Designing a minibinder against a NADAR domain-containing protein

The target is a NADAR domain-containing protein from Rotaria sp. Silwood1.

Target sequence: MEEDSLYFYHHNDSFGEFSNLYPSPIELDGHTWPTTEHYFQAQKFISDETHFHNVLQLPKPIEALFYSRKHQSAVRSDWAQMKDGIMLKACMAKFKQHLWLQ

Starting binder sequence: PTKIERLDQLFKELIELMKDRLPEYIVGEFRALFNSIINNSGNKRIFLEHAKFAIDNLEVVVEVYKEKGDKEFVEVLEKAVSLMKELVKEVES

The predicted pose of the binder on its target:
């Protein structure tokens, strides 16, 4: 049985544990995040502890996106500058943690 | 057309509707997920895993866009979710 399941960074036509929405938990910044999407959206609220923890607790990753849209006024002012680095950090952490668990 | 063929058609329509509604990286995630569901329709384990994941997340999208009054998007979403639920039930039985 081929065990090539999805230990590369998601780019195109492949869905799997390296996708932002796939439930492959990561340990990052002192928390266990259900998905990289949860982590990504929570970083929008780094200065708002209530919103940050609300995102962490959402059961489904797509809910994190809609949460942040609903609370746009609380999003950090430097988000546009920080978002690409934050996403890369989350994806690299997922890759390293799931690769070593294989 | 078969149920899988009808689902593929609905997925293609959904992706076009998503392009104006969801961030590009999220649309890419759904495109990959939908392709996996269609391409693995003969693989029970992968099909069930990915279809159930899609159902769970798309139901959130349905609720959000119903609240926004987006009838066009909701109609296609609900058709796709309903058809996936039928297929999941058939595969599990």
């Amino acid at each position: 049985m081929e065990e090539d399941s999805l230990y590369f960074y998601h780019h195109n036509d492949s869905f799997g544990e390296f996708s932002n929405l796939y439930p492959s938990p990561i340990e990052l910044d002192g928390h266990t995040w259900p998905t990289t999407e949860h982590y990504f959206q929570a970083q929008k609220f780094i200065s708002d502890e209530t919103h940050f923890h609300n995102v962490l607790q959402l059961p489904k990753p797509i809910e994190a996106l809609f949460y942040s849209r609903k609370h746009q006024s609380a999003v950090r002012s430097d988000w546009a500058q920080m978002k690409d680095g934050i996403m890369l950090k989350a994806c690299m952490a997922k890759f390293k943690q799931h690769l070593w668990l294989q | 057309p078969t149920k899988i063929e009808r689902l593929d058609q609905l997925f293609k329509e959904l992706i076009e509707l998503m392009k104006d509604r969801l961030p590009e990286y999220i649309v890419g995630e759904f495109r990959a997920l939908f392709n996996s569901i269609i391409n693995n329709s003969g693989n029970k384990r992968i099909f069930l895993e990915h279809a159930k994941f899609a159902i769970d997340n798309l139901e959130v999208v349905v609720e959000v866009y119903k609240e926004k009054g987006d009838k066009e998007f909701v109609e296609v979403l609900e058709k796709a979710v309903s058809l996936m639920k039928e297929l999941v039930k058939e595969v599990e039985s």

Nothing here rests on measurement; every structure and every effect is a prediction.

1. With Tyr25→Asn and Ala32→Arg, the binder's predicted association with the target seems to deteriorate sharply. In the starting design, Tyr25 on helix 2 hydrogen-bonds to target Glu37 and Gln41 and rests against Phe40 and Met87, while binder Ala32 lies against target Ser14 and Phe15. The variant has no reliable bound position. Asparagine is probably too short to replace the tyrosine, and arginine may crowd its site. The starting design remains the parent, on which further substitutions are made.

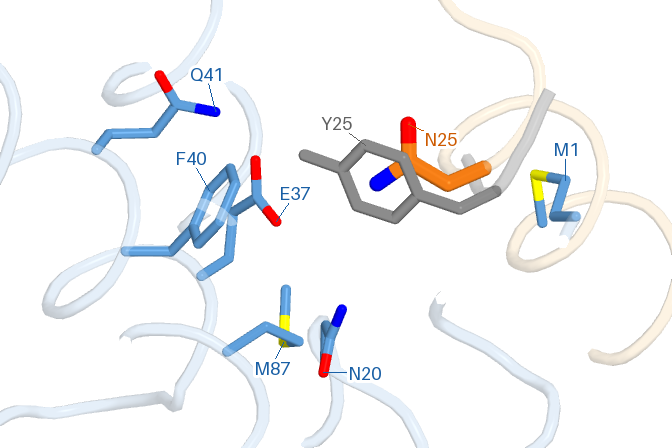
Binder Tyr25→Asn beside target Glu37, Phe40 and Gln41, with the old side chain gray, the new one orange and target residues blue. Here and below, any dashes link polar atoms that lie close in one sampled model; a bond that most other predictions lack is treated as absent in the text.

2. The computed verdict on Pro1→Met, Asp20→Glu and Glu29→Asp is improved binding. Binder positions 1 and 20 make no lasting target contact before or after. Asp29 loses the glutamate's hydrogen bond to target Ser19 but still sits against Ser19, Asn20 and Leu21 and bonds to the Asn20 backbone. Binder Tyr25 now reaches target Asn20, and binder Ile26 and Phe30 reach target Leu21, although binder Ala32 leaves target Ser14 and binder Glu49 loses its bond to target Tyr22. The shorter acid may let helix 2 settle closer, but its effect is not isolated. This design becomes the parent.

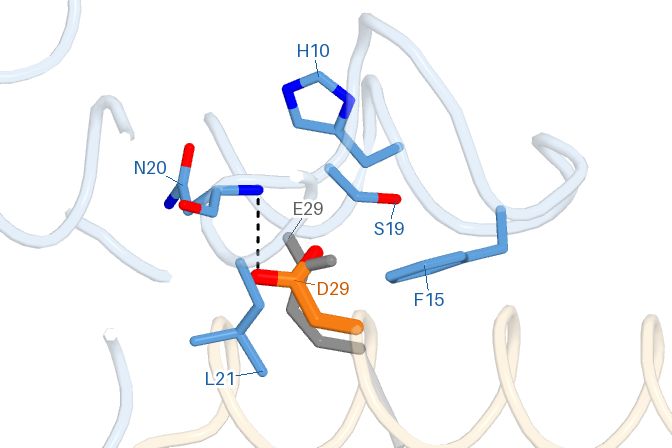
Binder Glu29→Asp beside target Ser19, Asn20 and Leu21.

3. In our computational screen, Leu22→Lys, Glu24→Phe and Asp29→Glu are predicted to weaken binding greatly. The parent's Leu22 touches target Phe66, its Glu24 has no regular partner, and its Asp29 meets the target loop around Asn20. No convincing complex emerges, perhaps because lysine puts a charge into a nonpolar contact. The parent stays.

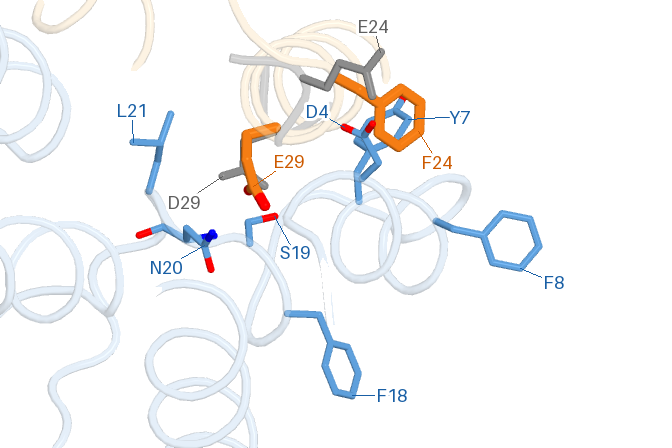
Binder Asp29→Glu and Glu24→Phe overlaid on the parent's pose, with target Tyr7, Phe8 and Asn20.

4. With Leu22→Trp and Ile26→Leu, the modelled association seems to deteriorate badly. In the parent, Leu22 meets target Phe66, and binder Ile26 touches target Leu21 and Ile62. Both replacements are hydrophobic, yet the binder cannot be placed with confidence, suggesting that size or branching matters at one or both sites. Neither is kept.

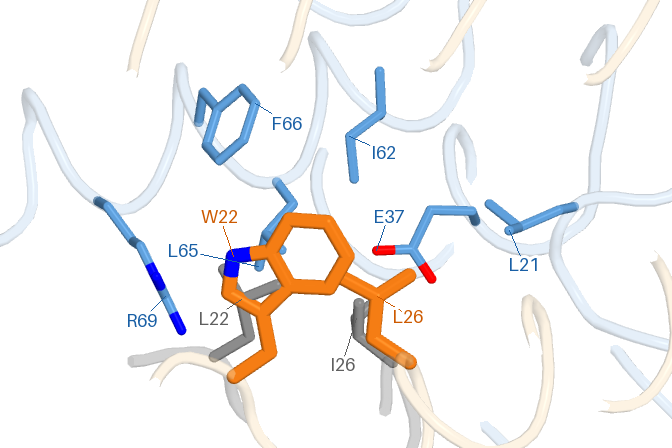
Binder Ile26→Leu and Leu22→Trp with target Leu21, Ile62 and Phe66.

5. The predicted verdict on Tyr25→Asn and Asp56→Ser is greatly reduced binding. Asn25 only grazes target Asn20, Glu37 and Met87, losing the tyrosine's hydrogen bonds and its contact with Phe40. Binder Ser56 merely brushes target Lys60, against which the oppositely charged aspartate rests, and binder Ile26 parts from target Ile62. Both shorter side chains appear to lack the necessary reach, and the parent is retained.

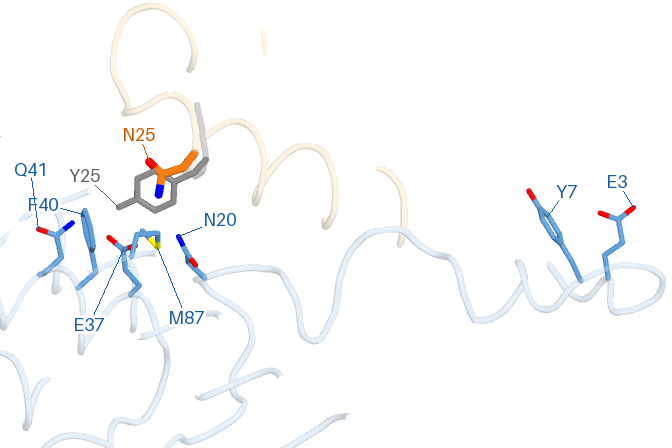
Binder Tyr25→Asn among target Asn20, Glu37, Phe40, Gln41 and Met87.

6. In our screen, Asp29→Glu and Val64→Ile are predicted to weaken binding severely. Each adds a carbon at an existing contact, the first against target Ser19, Asn20 and Leu21, the second against target Phe66. Crowding is possible, but the variant's placement is too uncertain to show it. The parent is unchanged.

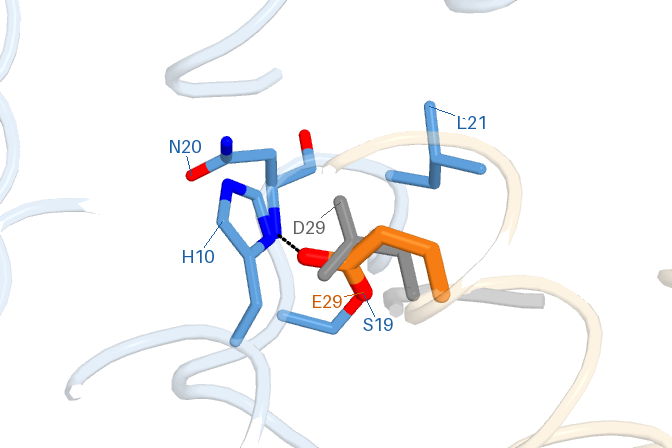
Binder Asp29→Glu next to target Ser19, Asn20 and Leu21.

7. With Pro23→Ala and Ile26→Ala, the computed association seems to deteriorate steeply. The parent's Pro23 leans on target Leu65, and its Ile26 on target Leu21 and Ile62. Alanine offers less nonpolar surface, and removing proline may loosen the loop before helix 2. No dependable binding mode is found, and the design is set aside.

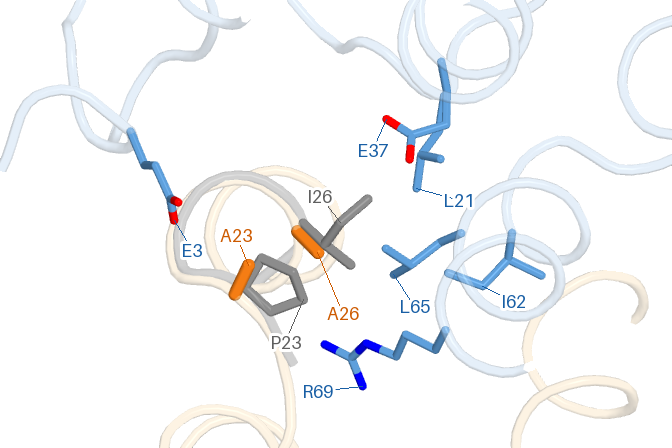
Binder Ile26→Ala and Pro23→Ala with target Leu21, Ile62 and Leu65.

8. The modelled verdict on Asn57→Gln and Val61→Thr is improved binding. On helix 3, Gln57 keeps the asparagine's contacts with target Pro61 and Ile62, including the hydrogen bond to the Ile62 backbone. Binder Thr61, similar in shape to valine, still meets target Phe66, while binder Ile26 loses touch with target Ile62. These contacts do not explain the gain, and neither substitution can be credited alone. This design becomes the parent.

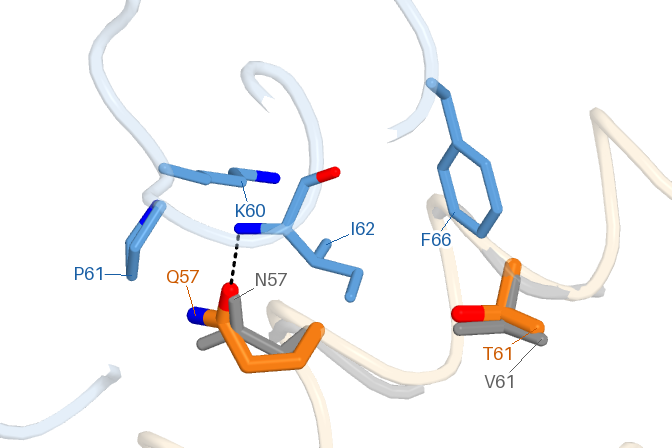
Binder Asn57→Gln and Val61→Thr with target Pro61, Ile62 and Phe66.

9. In our computational screen, Asp29→Glu and Leu33→Ala are predicted to weaken binding. In this parent, Asp29 bonds to the backbone of target Asn20 and Leu21; glutamate keeps only the Asn20 bond. Binder Ala33 gives up the leucine's contact with target Phe15. Elsewhere, the binder gains contacts with target Ile62 and Tyr22 and loses others with target Asn20 and Pro61. The losses presumably outweigh the gains, and the parent stays.

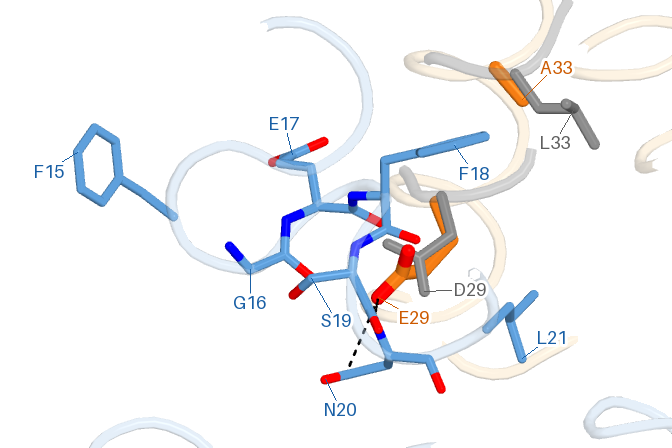
Binder Asp29→Glu and Leu33→Ala with target Phe15, Asn20 and Leu21.

10. With Leu22→Ala and Phe30→Lys, the predicted association seems to deteriorate drastically. The parent's Leu22 lies on target Phe66, and its Phe30 on target Leu21 and Ile62. Shrinking one hydrophobic side chain and giving the other a charge may explain why no clear complex results. Both substitutions are dropped.

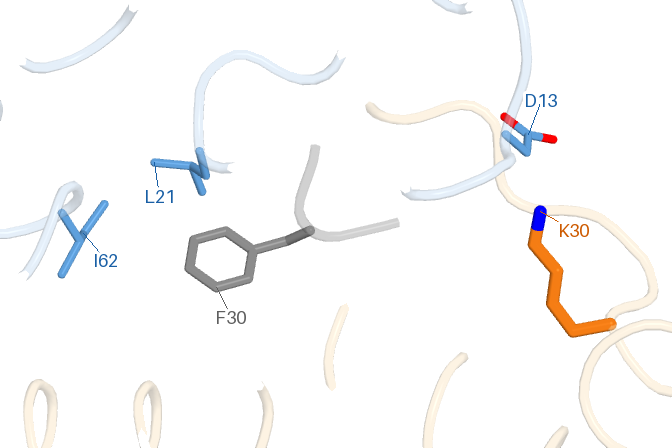
Binder Phe30→Lys overlaid on the parent's pose, with target Leu21 and Ile62.

11. The computed verdict on Asp29→Tyr, Asn35→Val and Phe53→Leu is much reduced binding. In the parent, Asp29 bonds to the target backbone, Asn35 only skims target Asp13, and binder Phe53 spans target Phe15, Leu21, Pro23 and Pro61. The variant's position is unresolved, but tyrosine may be too bulky for its site and leucine too small to replace the ring. The parent is retained.

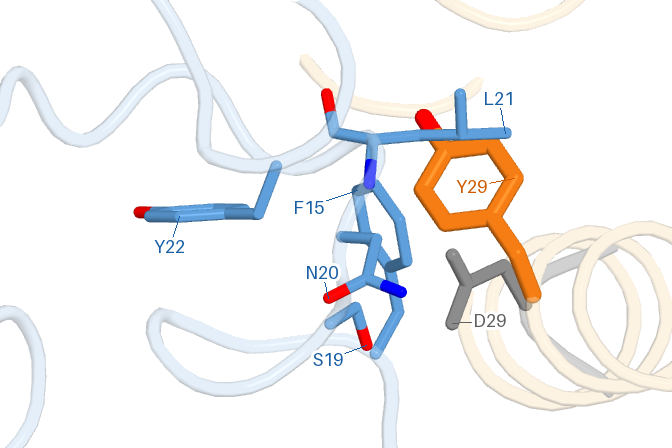
Binder Asp29→Tyr overlaid on the parent's pose, with target Ser19, Asn20 and Leu21.

12. In our screen, Phe53→Leu and Val60→His are predicted to weaken binding greatly. The broad Phe53 ring is again removed, while a larger, more polar side chain replaces the valine nestled against target Ile62, Glu63 and Phe66. Either could account for the lack of a trustworthy bound structure. Neither is carried forward.

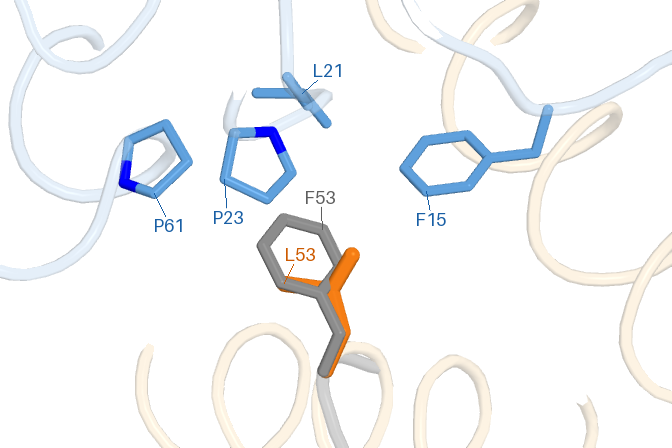
Binder Phe53→Leu overlaid on the parent's pose, with target Phe15, Leu21, Pro23 and Pro61.

13. With Tyr25→Leu, Asp29→Leu and Ala32→Glu, the modelled association seems to deteriorate sharply. Leucine side chains cannot make the parent's hydrogen bonds to target Glu37, Gln41 and the backbone of Asn20 and Leu21, and glutamate would bring a charge beside target Phe15. These remain inferences, since the variant has no settled placement. The parent stays.

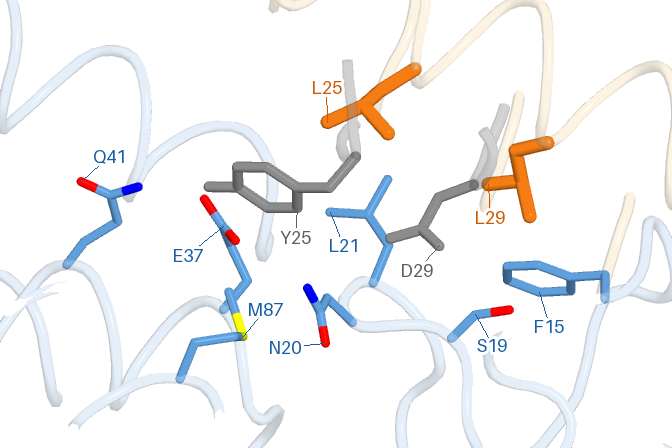
Binder Tyr25→Leu and Asp29→Leu overlaid on the parent's pose, with target Asn20, Glu37 and Gln41.

14. The predicted verdict on Leu33→Trp, His50→Met and Tyr65→Ser is severely reduced binding. The parent's Leu33 and His50 both touch target Phe15, while its Tyr65 lies against target Phe66 and hydrogen-bonds to Arg69. No credible complex is obtained; tryptophan may overfill the first site, and serine probably falls short at the second. The design is set aside.

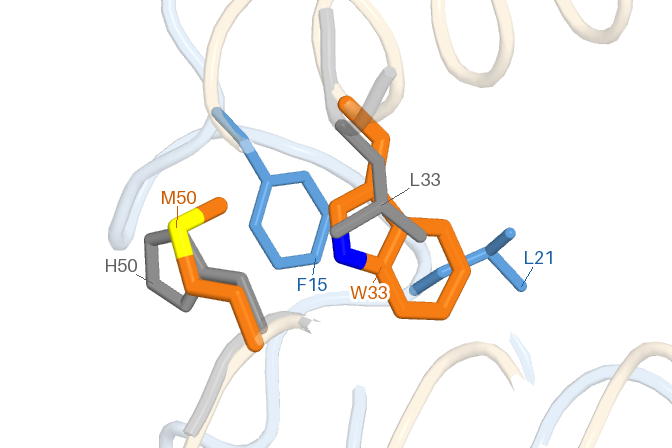
Binder Leu33→Trp and His50→Met overlaid on the parent's pose, with target Phe15 and Leu21.

15. In our computational screen, Asp29→Leu, Ala32→Arg and Gln57→Trp are predicted to weaken binding drastically. The parent's Asp29 and Gln57 both bond to the target backbone, and its Ala32 sits against target Phe15. Losing those bonds while adding bulk plausibly spoils the fit, though the variant cannot be located reliably. The parent is unchanged.

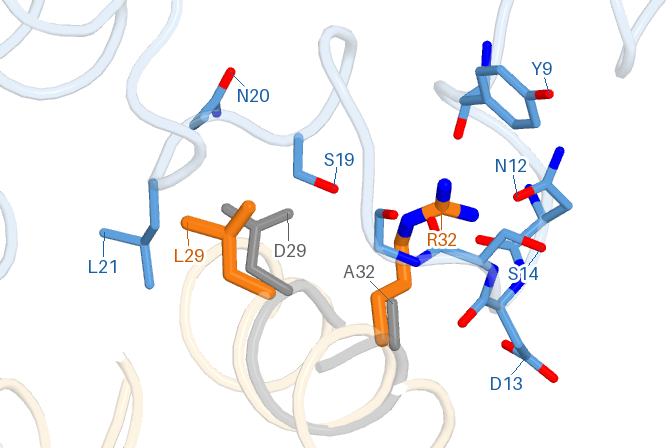
Binder Asp29→Leu and Ala32→Arg overlaid on the parent's pose, with target Phe15, Asn20 and Leu21.

16. With Tyr25→Trp and Val60→Ile, the computed association seems to deteriorate badly. Tryptophan is aromatic but lacks the hydroxyl that tyrosine can offer target Glu37 and Gln41, and isoleucine adds bulk where valine meets target Ile62 and Phe66. No well-defined complex remains, suggesting that at least one site needs a precise fit. Neither substitution is kept.

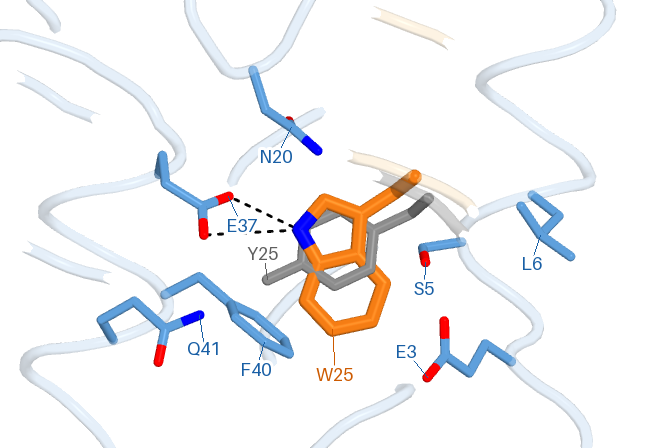
Binder Tyr25→Trp beside target Glu37, Phe40 and Gln41.

17. The modelled verdict on Phe53→Leu and Thr61→Ser is greatly reduced binding. Leucine offers less surface to the target patch around Phe15 and Leu21, and serine removes a methyl group beside target Phe66. The bound arrangement is uncertain. Every design with Leu53 fares poorly, which points to the ring, although that substitution never appears alone. The parent stays.

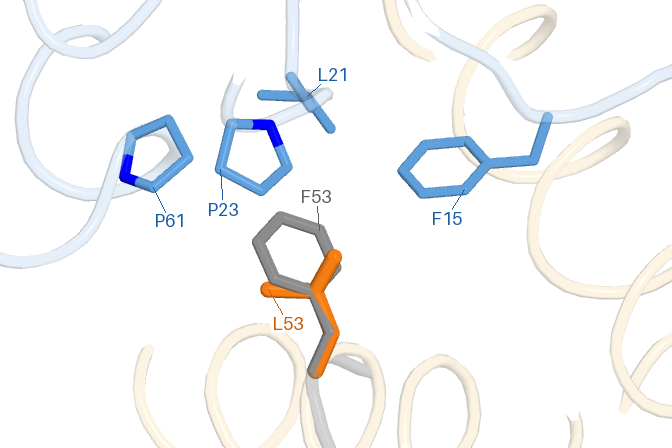
Binder Phe53→Leu overlaid on the parent's pose, near target Phe15, Leu21, Pro23 and Pro61.

The best design overall is design 8, predicted to bind far better than the start, with a confidently modelled interface. It carries Pro1→Met, Asp20→Glu, Glu29→Asp, Asn57→Gln and Val61→Thr.

Final binder sequence: MTKIERLDQLFKELIELMKERLPEYIVGDFRALFNSIINNSGNKRIFLEHAKFAIDQLEVTVEVYKEKGDKEFVEVLEKAVSLMKELVKEVES

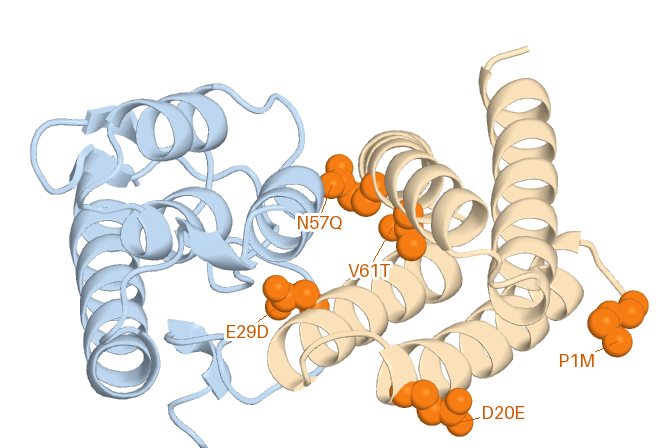
The whole final complex, with the target pale blue, the binder pale orange and side chains that differ from the start as orange spheres.

For polar contacts, the predictions favor tyrosine at binder position 25, bonding to target Glu37 and Gln41, together with a short acid at binder position 29 and glutamine at 57, both bonding to the target backbone. For packing, they favor binder Ile26, Phe30 and Phe53 around target Leu21, and binder Ala32, Leu33 and His50 around target Phe15. Target Phe66 is best served by binder Leu22 and Tyr65, with compact, branched side chains at binder positions 60, 61 and 64.

The predictions disfavor replacing binder Tyr25, trimming the hydrophobic side chains, placing charges against nonpolar target residues and enlarging side chains that already touch the target. Because the substitutions always come in groups, each preference for a single position is an inference.